Target: Fimbrillin-like protein, from Bacteroidales.

Target sequence: MKRTIWMLLTALALTACDKEDNEGAMPADGRIEIVTGVEALTRAPQLDDTGAGNFRTGDTFTLTVSSNGKSVQKDYTVGSTTLYWQGLGIEGDKVTFAGCYPNHGGADASTFEFDVRSALDADLLLAPAVEVPKGAKSVAMPFRHAMHKLVVKYVADDTYATRVLSGISTTLHAHTVCMVDLSKGNVAESSAKTPADYTAKNGENVSWLVVPQNRDGVKLTVTLDGQSREFTLPETTVEGQPLTTLDGGKMLSVTLRVSKNGITLERTTIGKWEDQGSIDGEIEI

Starting binder sequence: MEYYYINQKGIRYMLRLRKKGGINYLDVYEQTKDGDWKFKQRVYSKNKKDIEDSFKQVKKFIDSL

Modelled complex:
């Protein structure tokens, strides 16, 4: 009876989904339509530079449907999965829908650990739990970027030629792991992990996707001509906003003026990843 | 525990009840034409009654397919 060839590349999941005609097989009043999108500064599907876009047919995310402490976890493939209330096994009057992309098919529970450095796709998308009445005919599930985007740019004073900045190497040291809650569609800290180095990046304009975390543990190590200096984030952006955390779904732009014994100049920038503000600083190398 | 059902169209399903780490689970699989078991959904709750109720609901839904 048991098949050991379940991992055979039959692709019959797609074939079975193709054979599940939405109009002919199920009671019409039991259908649920999932309406998705990647929120923020919404743009065309070509994934504009703000990170906005839409799912495409064939994209699969993990759907979690919850009511009164009971949860249903299901793979949802855009354009082929059909949901029916009768098939979910949920009985409460108020029901929540949450989403996680990429698909997380291995969770036995409502949470999992996400390590941004080892992920095949560090751009984790979460649809925060939305509450709907049971029997709803459609559910809107706006997905958001779960990670923070940290952008670091270097500018030179008159004593440094522009060629010098191409030799800069930057290492980010910060927490690399967070906990994902599939039933809530959000991120929480992982208190059990120590900070670590993200992959170092070269040049005058670099960026990382960073787990959401407190600002005070974040360190940049800037290396130029064999000399290294640390830079830590201030408590306030140049726009005057408090900077307590690197927030999920937001972007921080850091501009560092490279000098020898120079004066720090601040420059205000406006980001496009739902701006969390900007920082001007100076590193003496 | 595994329970096997066939719907009105002859499609085979397997429902698996299990418990891990204080959480009760219902896993639902549908058999493909090649005889492989495709995962369809998982229901979980700390409350065993919730899973028993879901088992009845899902089985009834399968029978209606």
């Amino acid at each position: 009876m048991k098949r050991t060839i379940w991992m055979l590349l039959t692709a019959l999941a797609l074939t079975a989904c193709d054979k599940e005609d939405n109009e002919g097989a199920m009671p019409a009043d039991g259908r649920i339509e999932i309406v998705t999108g990647v929120e923020a500064l919404t743009r065309a599907p070509q994934l504009d530079d703000t990170g906005a876009g839409n799912f495409r047919t064939g994209d699969t995310f993990t759907l979690t449907v919850s009511s009164n402490g009971k949860s249903v976890q299901k793979d949802y493939t855009v354009g082929s999965t059909t949901l029916y209330w009768q098939g979910l096994g949920i009985e409460g009057d108020k029901v929540t829908f949450a989403g996680c992309y990429p698909n997380h098919g291995g969770a036995d529970a409502s949470t999992f650990e996400f390590d941004v450095r080892s992920a095949l796709d560090a751009d984790l998308l979460l649809a925060p739990a939305v509450e709907v009445p049971k029997g709803a005919k459609s559910v809107a599930m706006p997905f958001r970027h779960a990670m923070h985007k940290l952008v670091v740019k270097y500018v030179a004073d008159d004593t440094y030629a522009t060629r010098v900045l191409s030799g800069i190497s930057t290492t980010l040291h910060a927490h690399t792991v967070c906990m994902v809650d599939l039933s809530k569609g959000n991120v929480a800290e992982s208190s059990a992990k120590t900070p670590a180095d993200y992959t170092a990046k070269n040049g005058e304009n670099v960026s990382w996707l960073v787990v959401p975390q407190n600002r005070d543990g974040v360190k940049l190590t800037v290396t130029l001509d064999g000399q290294s200096r640390e830079f830590t984030l201030p408590e306030t952006t140049v726009e005057g906003q408090p900077l307590t955390t690197l927030d999920g779904g937001k972007m921080l732009s850091v501009t560092l003026r490279v000098s020898k014994n120079g004066i720090t100049l601040e420059r205000t920038t406006i980001g496009k990843w739902e701006d969390q503000g900007s920082i001007d600083g100076e590193i003496e190398i | 525990m595994e329970y096997y059902y066939i719907n009105q169209k002859g499609i085979r399903y397997m429902l698996r009840l299990r418990k891990k780490g204080g959480i009760n689970y219902l896993d639902v699989y549908e058999q493909t034409k090649d005889g492989d078991w495709k995962f369809k959904q998982r229901v979980y709750s700390k409350n065993k009654k919730d899973i028993e109720d879901s088992f009845k609901q899902v089985k009834k839904f399968i029978d209606s397919l």

Everything said here about structure or binding comes from computer prediction, not from a laboratory measurement.

### D36G

I wonder if you could help me understand the effect of D36G on how well the binder recognises the target. D36 is on the binder's strand 4, and the incumbent is the starting design.

Prediction: Recognition looks essentially the same, so the incumbent stays. D36 has no lasting contact with the target, and neither does G36. The modelled pose shifts a little: the binder's K20 now packs against the target's D108, and the binder's R42 gains a hydrogen bond to the backbone of the target's G106. Those additions bring no clear gain. An edit at a position that does not touch the target probably has little direct leverage on binding.

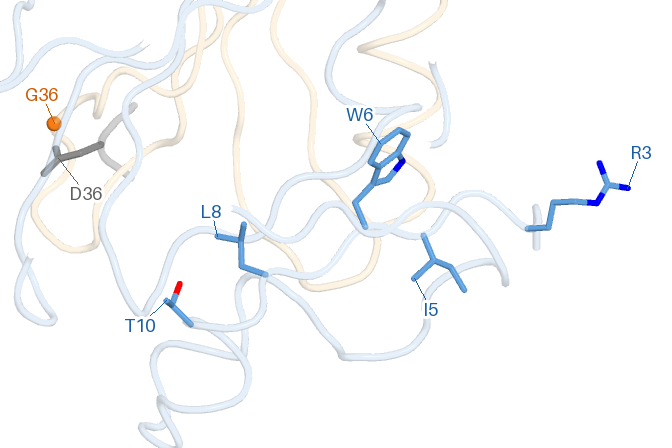
Close-up of D36G, with the old side chain in gray, the new one in orange and target residues including R3, I5 and W6 in blue. Only one of the repeated predictions is pictured each time, with dashes for its possible hydrogen bonds; some don't hold up in repeat predictions, and the text doesn't count them.

### V58I

Could V58I weaken the interaction with the target? Residue 58 is on the binder's helix 1, and the incumbent is still the starting design.

Prediction: Unlikely; it should strengthen it. The candidate ranks better and becomes the new incumbent. V58 only grazes the target's G87, whereas I58 packs against the target's L88 and G89. Isoleucine is slightly larger than valine and just as greasy, so the likely reason is extra nonpolar contact around L88. The pose also shifts, and the binder's R42 gains a hydrogen bond to the backbone of the target's G106, so the side chain may not account for the whole effect.

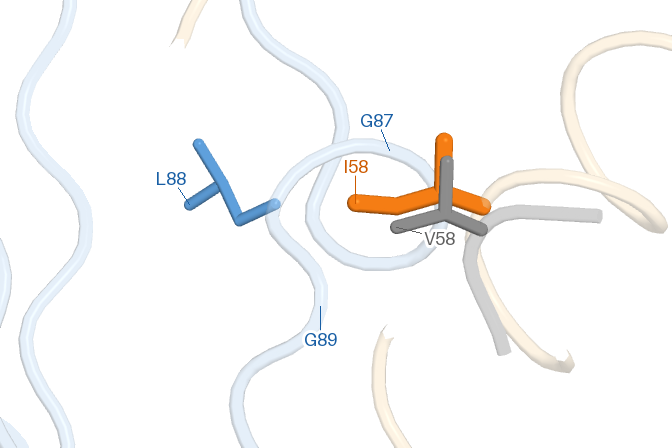
Close-up of V58I with the target's G87, L88 and G89.

### D50G

Evaluate D50G: better binder, worse binder, or equivalent? Residue 50 is on helix 1, and the incumbent now carries I58.

Prediction: Better binder. This edit is carried forward too. D50 packs against the target's K70 and also makes a hydrogen bond to it through its own backbone. G50 keeps the backbone bond and loses the packing, while the binder's S45 gains a hydrogen bond to the backbone of the target's G69. These contacts do not fully explain the gain: removing an acid from beside a lysine would, on charge alone, be expected to cost something.

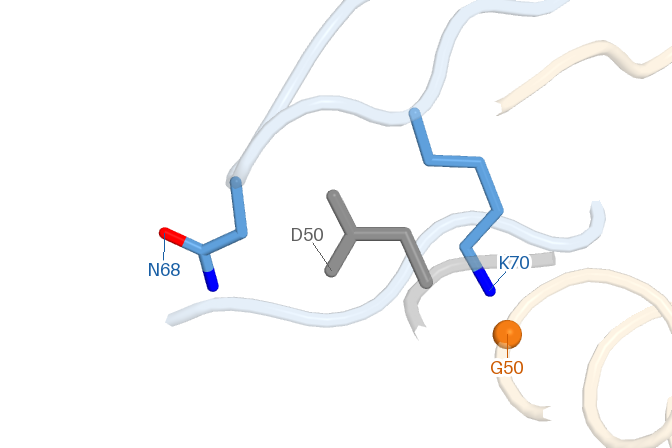
Close-up of D50G with the target's N68 and K70.

### S45Q

Should I expect S45Q to boost binding? S45 is on strand 4, and the incumbent carries I58 and G50.

Prediction: No, expect a steep decline; the incumbent stays. S45 makes a hydrogen bond to the backbone of the target's G69 and packs against the target's K70. With Q45 the model does not settle on a pose it trusts, so the new contacts cannot be read. Glutamine is polar like serine but considerably longer, so size is the likelier problem: the space beside G69 and K70 may suit only a small side chain.

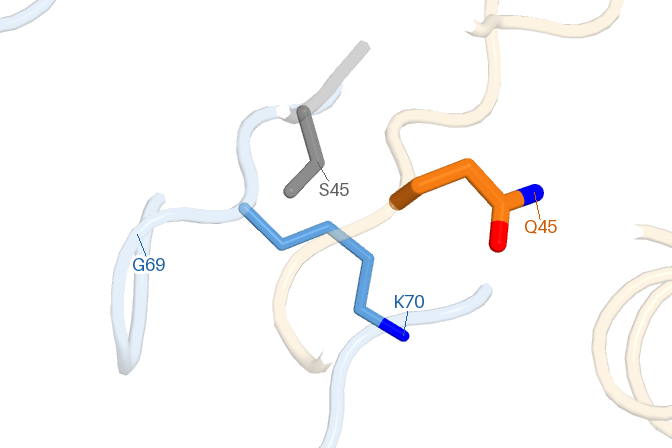
Close-up of S45Q, the variant laid onto the earlier design's pose, with the target's G69 and K70.

### Q57M

I wonder if you could help me understand the effect of Q57M on how well the binder recognises the target. Q57 is on helix 1, facing the target's 85–91 stretch.

Prediction: Recognition looks about the same, and the incumbent is kept. Q57 makes hydrogen bonds to the backbones of the target's W85 and I90 and packs against G89. M57 gives up those hydrogen bonds, still packs against G89 and adds packing against the target's E91. Away from the edit, the binder's I11 comes to pack against the target's N22. Perhaps the added packing offsets the lost polar contacts, since methionine is flexible and similar in length to glutamine.

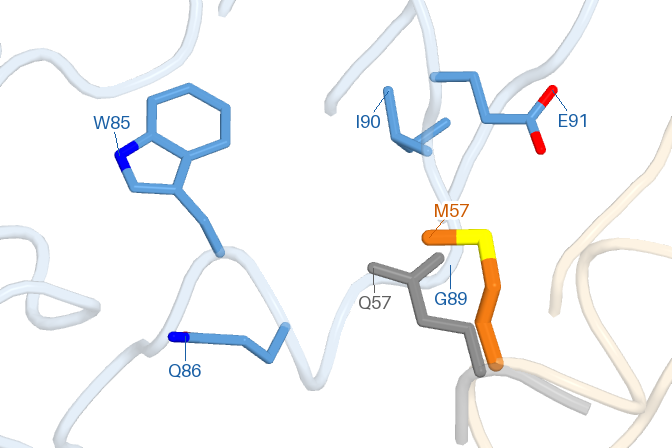
Close-up of Q57M with target residues including W85, G89, I90 and E91.

### F39W

Could F39W weaken the interaction with the target? F39 is on strand 4, near the target's Q73 and D75.

Prediction: Unlikely; it should stay similar. The incumbent does not change. F39 makes only slight contact with Q73 and D75, while the larger W39 packs against Q73, K74 and D75. More contact does not translate into a better ranking here. One plausible reason is that these target side chains are polar or charged, so a larger aromatic surface gains little from covering them.

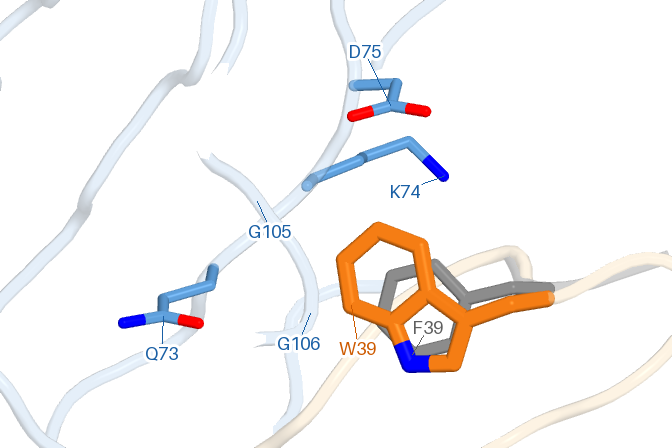
Close-up of F39W with target residues including Q73, K74 and D75.

### V43L

Evaluate V43L: better binder, worse binder, or equivalent? V43 is on strand 4, against the target's K70 and V72.

Prediction: Worse binder, by a wide margin, so the incumbent stands. V43 packs against both K70 and V72. L43 leaves the model without a pose it can commit to, so its contacts are unknown. Leucine is as nonpolar as valine, which makes lost greasiness an unlikely culprit. Its larger size and different shape are the better suspects.

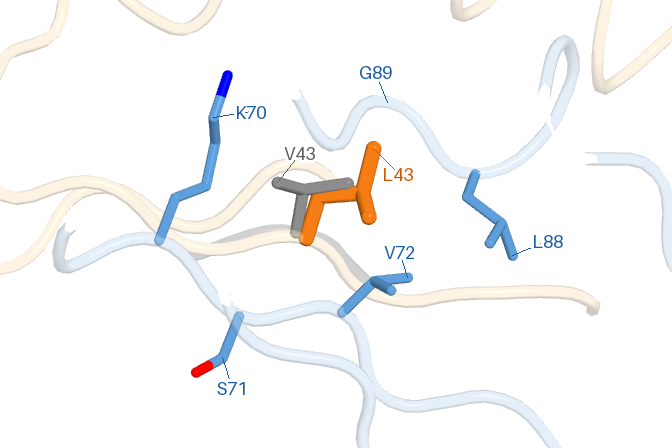
Close-up of V43L, the variant laid onto the earlier design's pose, with target residues including K70, V72 and L88.

### Q41M

Should I expect Q41M to boost binding? Q41 is on strand 4, between the target's V72 and K74 and its G87–L88 stretch.

Prediction: No, expect a large decline; the incumbent is retained. Q41 packs against V72 and K74, and it makes hydrogen bonds to K74 and to the backbones of G87 and L88. For M41 the model gives no dependable pose, so no replacement contacts can be named. Methionine is close to glutamine in length but lacks its polar amide group, so the likely loss is the hydrogen bonding.

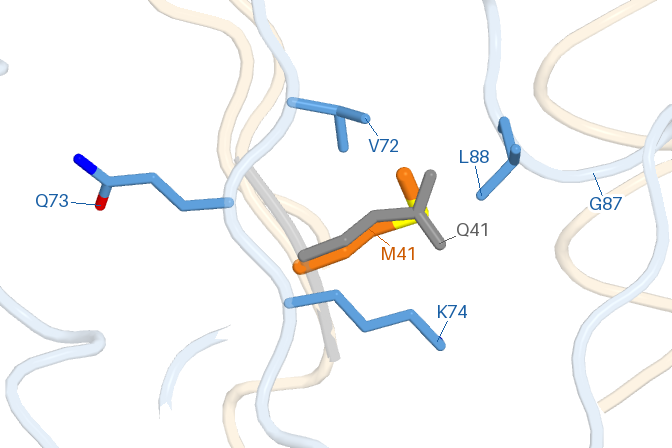
Close-up of Q41M, the variant laid onto the earlier design's pose, with target residues including V72, K74, G87 and L88.

### V43Y

I wonder if you could help me understand the effect of V43Y on how well the binder recognises the target. This is the same strand 4 position as in V43L, with V43 still in the incumbent.

Prediction: Recognition suffers badly, and V43 stays. Y43 keeps packing against the target's V72, loses K70, and gains both packing against L88 and a hydrogen bond to L88's backbone. The pose shifts, however. The binder's Q41 loses its hydrogen bond to the backbone of L88, and the binder's S54 loses its contacts with G89. As with leucine, the simplest inference is that a side chain larger than valine disturbs the fit.

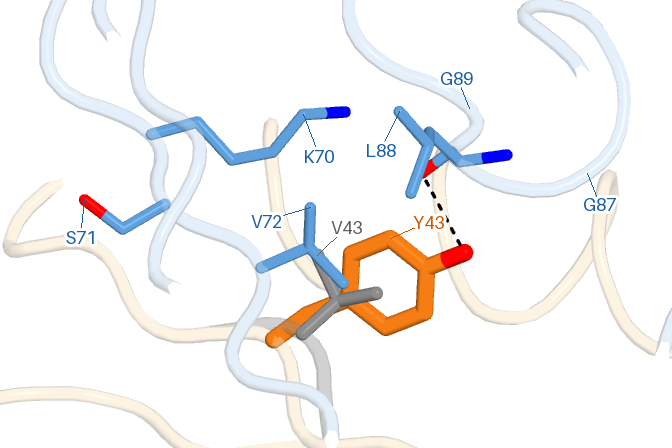
Close-up of V43Y with target residues including K70, V72, L88 and G89.

### Y44E

Could Y44E weaken the interaction with the target? Y44 is on strand 4, paired through its backbone with the target's S71.

Prediction: Yes, it likely weakens it a great deal. The incumbent remains. Y44 packs against the target's S71, Q73 and S110. E44 keeps the backbone pairing and the packing on S71 but loses Q73 and S110; the binder's F39 gains packing against the target's G106. A charged, non-aromatic side chain is probably a poor stand-in for tyrosine's broad ring here.

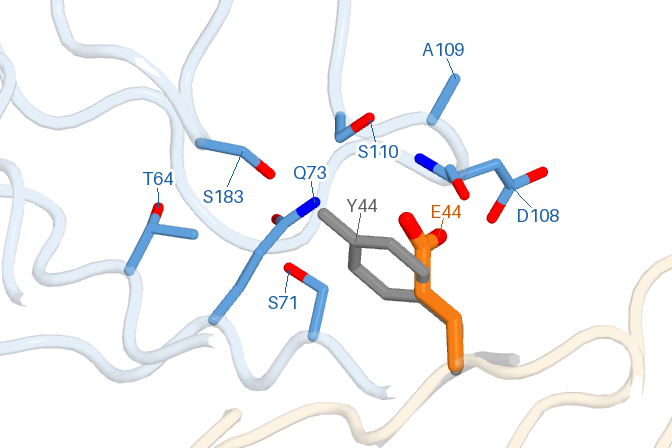
Close-up of Y44E with target residues including S71, Q73 and S110.

### Y25F

Evaluate Y25F: better binder, worse binder, or equivalent? Y25 is on strand 3, beside the target's D108.

Prediction: Equivalent, or close to it, so the incumbent is unchanged. Y25 packs against D108 and makes a hydrogen bond to that residue's backbone. F25 has no hydroxyl and loses the hydrogen bond, but it keeps the packing. The aromatic ring may therefore matter more than the hydroxyl at this position.

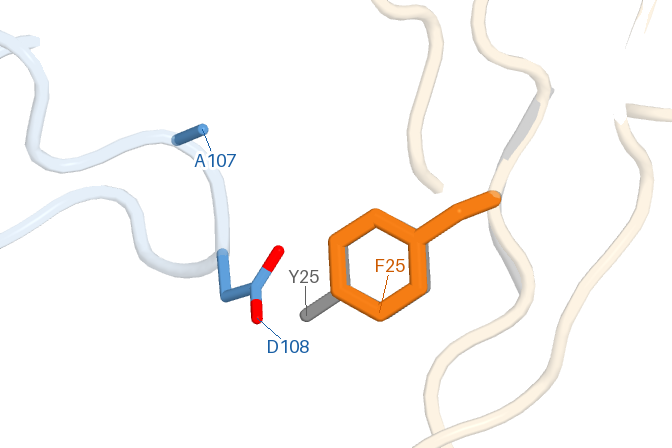
Close-up of Y25F with the target's A107 and D108.

### Y44F

Should I expect Y44F to boost binding? The incumbent still has Y44, the strand 4 residue examined in Y44E.

Prediction: No, expect little change; the incumbent holds. F44 keeps the backbone pairing with the target's S71 and the packing against S71, Q73 and S110. Only the hydroxyl is gone, and it makes no hydrogen bond to the target in the incumbent's model. That fits the idea that the ring is the useful part of the side chain.

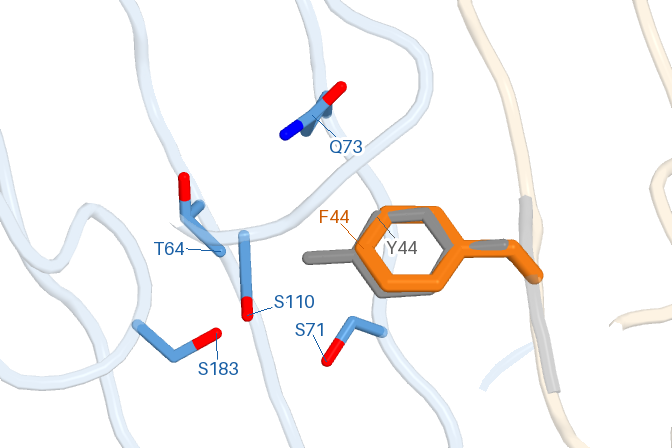
Close-up of Y44F with target residues including S71, Q73 and S110.

### Q57W

I wonder if you could help me understand the effect of Q57W on how well the binder recognises the target. This returns to the helix 1 position of Q57M, with Q57 in the incumbent.

Prediction: Recognition suffers sharply, and Q57 is kept. W57 loses the hydrogen bonds to the backbones of the target's W85 and I90, keeps packing against G89 and adds Q86. Lost hydrogen bonds alone are a weak explanation, because M57 loses them too and ranks about level. Tryptophan's bulk is the more likely difference.

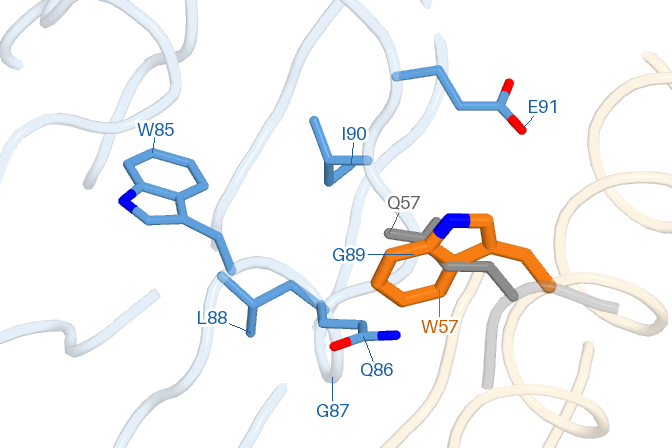
Close-up of Q57W with target residues including W85, Q86, G89 and I90.

### Y44V

Could Y44V weaken the interaction with the target? Y44 is again the incumbent's residue on strand 4.

Prediction: Yes, it likely weakens it, and the incumbent stays. V44 keeps the backbone pairing with the target's S71 but loses the side-chain packing on S71, Q73 and S110. The pose shifts: the binder's F39 packs against G105 and G106, and its K40 pairs through the backbone with D75, while Y25 loses its hydrogen bond to the backbone of D108 and S45 loses its own to G69. Valine is nonpolar but small and has no ring, so it probably cannot cover the same surface.

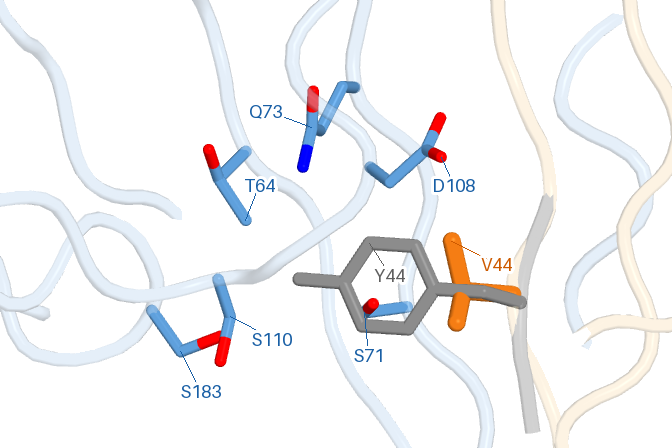
Close-up of Y44V with target residues including S71, Q73, D108 and S110.

### F61M

Evaluate F61M: better binder, worse binder, or equivalent? F61 is on helix 1, near the binder's C-terminal end.

Prediction: Worse binder, by a large margin; the incumbent keeps F61. F61 packs against the target's Y84, Q86 and G87, whereas M61 has no lasting contact with the target. The pose shifts as well: the binder's Y25 no longer packs against D108, nor I58 against L88, though R42 gains a hydrogen bond to Q73. Methionine is also nonpolar, so the flat aromatic ring is probably what this spot needs.

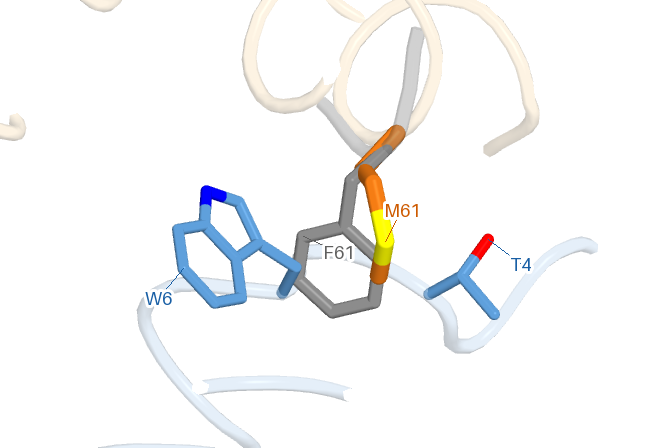
Close-up of F61M, the old binder laid onto the new pose, with the target's T4 and W6.

### The final design

The overall best is the starting design with V58I and D50G. It is predicted to be far better than the start.

Final binder sequence: MEYYYINQKGIRYMLRLRKKGGINYLDVYEQTKDGDWKFKQRVYSKNKKGIEDSFKQIKKFIDSL

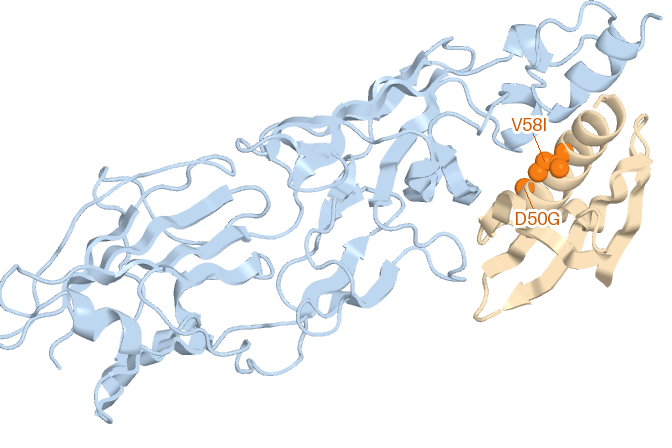
The whole final complex, with the target in pale blue, the binder in pale orange and the side chains that differ from the start as orange spheres.

### What this target wants from a binder

The predictions favor a binder whose strand 4 lies along the target's 70–74 strand while helix 1 covers the loop and short helix around residues 84–91.

On strand 4, position 41 seems to need a polar side chain that can hydrogen-bond, as glutamine does. Position 43 favors compact valine; both larger replacements fare much worse. Position 44 favors an aromatic ring, with or without a hydroxyl, and a charged or small side chain is best avoided. Position 45 favors small serine over longer glutamine.

On helix 1, position 57 accepts glutamine or methionine but not bulky tryptophan. Position 58 favors isoleucine for its contact with L88 and G89, and position 61 favors phenylalanine. Glycine is preferred at position 50, for reasons the contacts leave unclear.

Near the target's acidic D108, an aromatic ring at position 25 suffices. The binder's R18, K20 and R42 form salt bridges there in the final model; positive charge suits an acid, but no edit tests these residues. Positions 36 and 39 appear to offer little: adding contact at the edge does not by itself improve the prediction.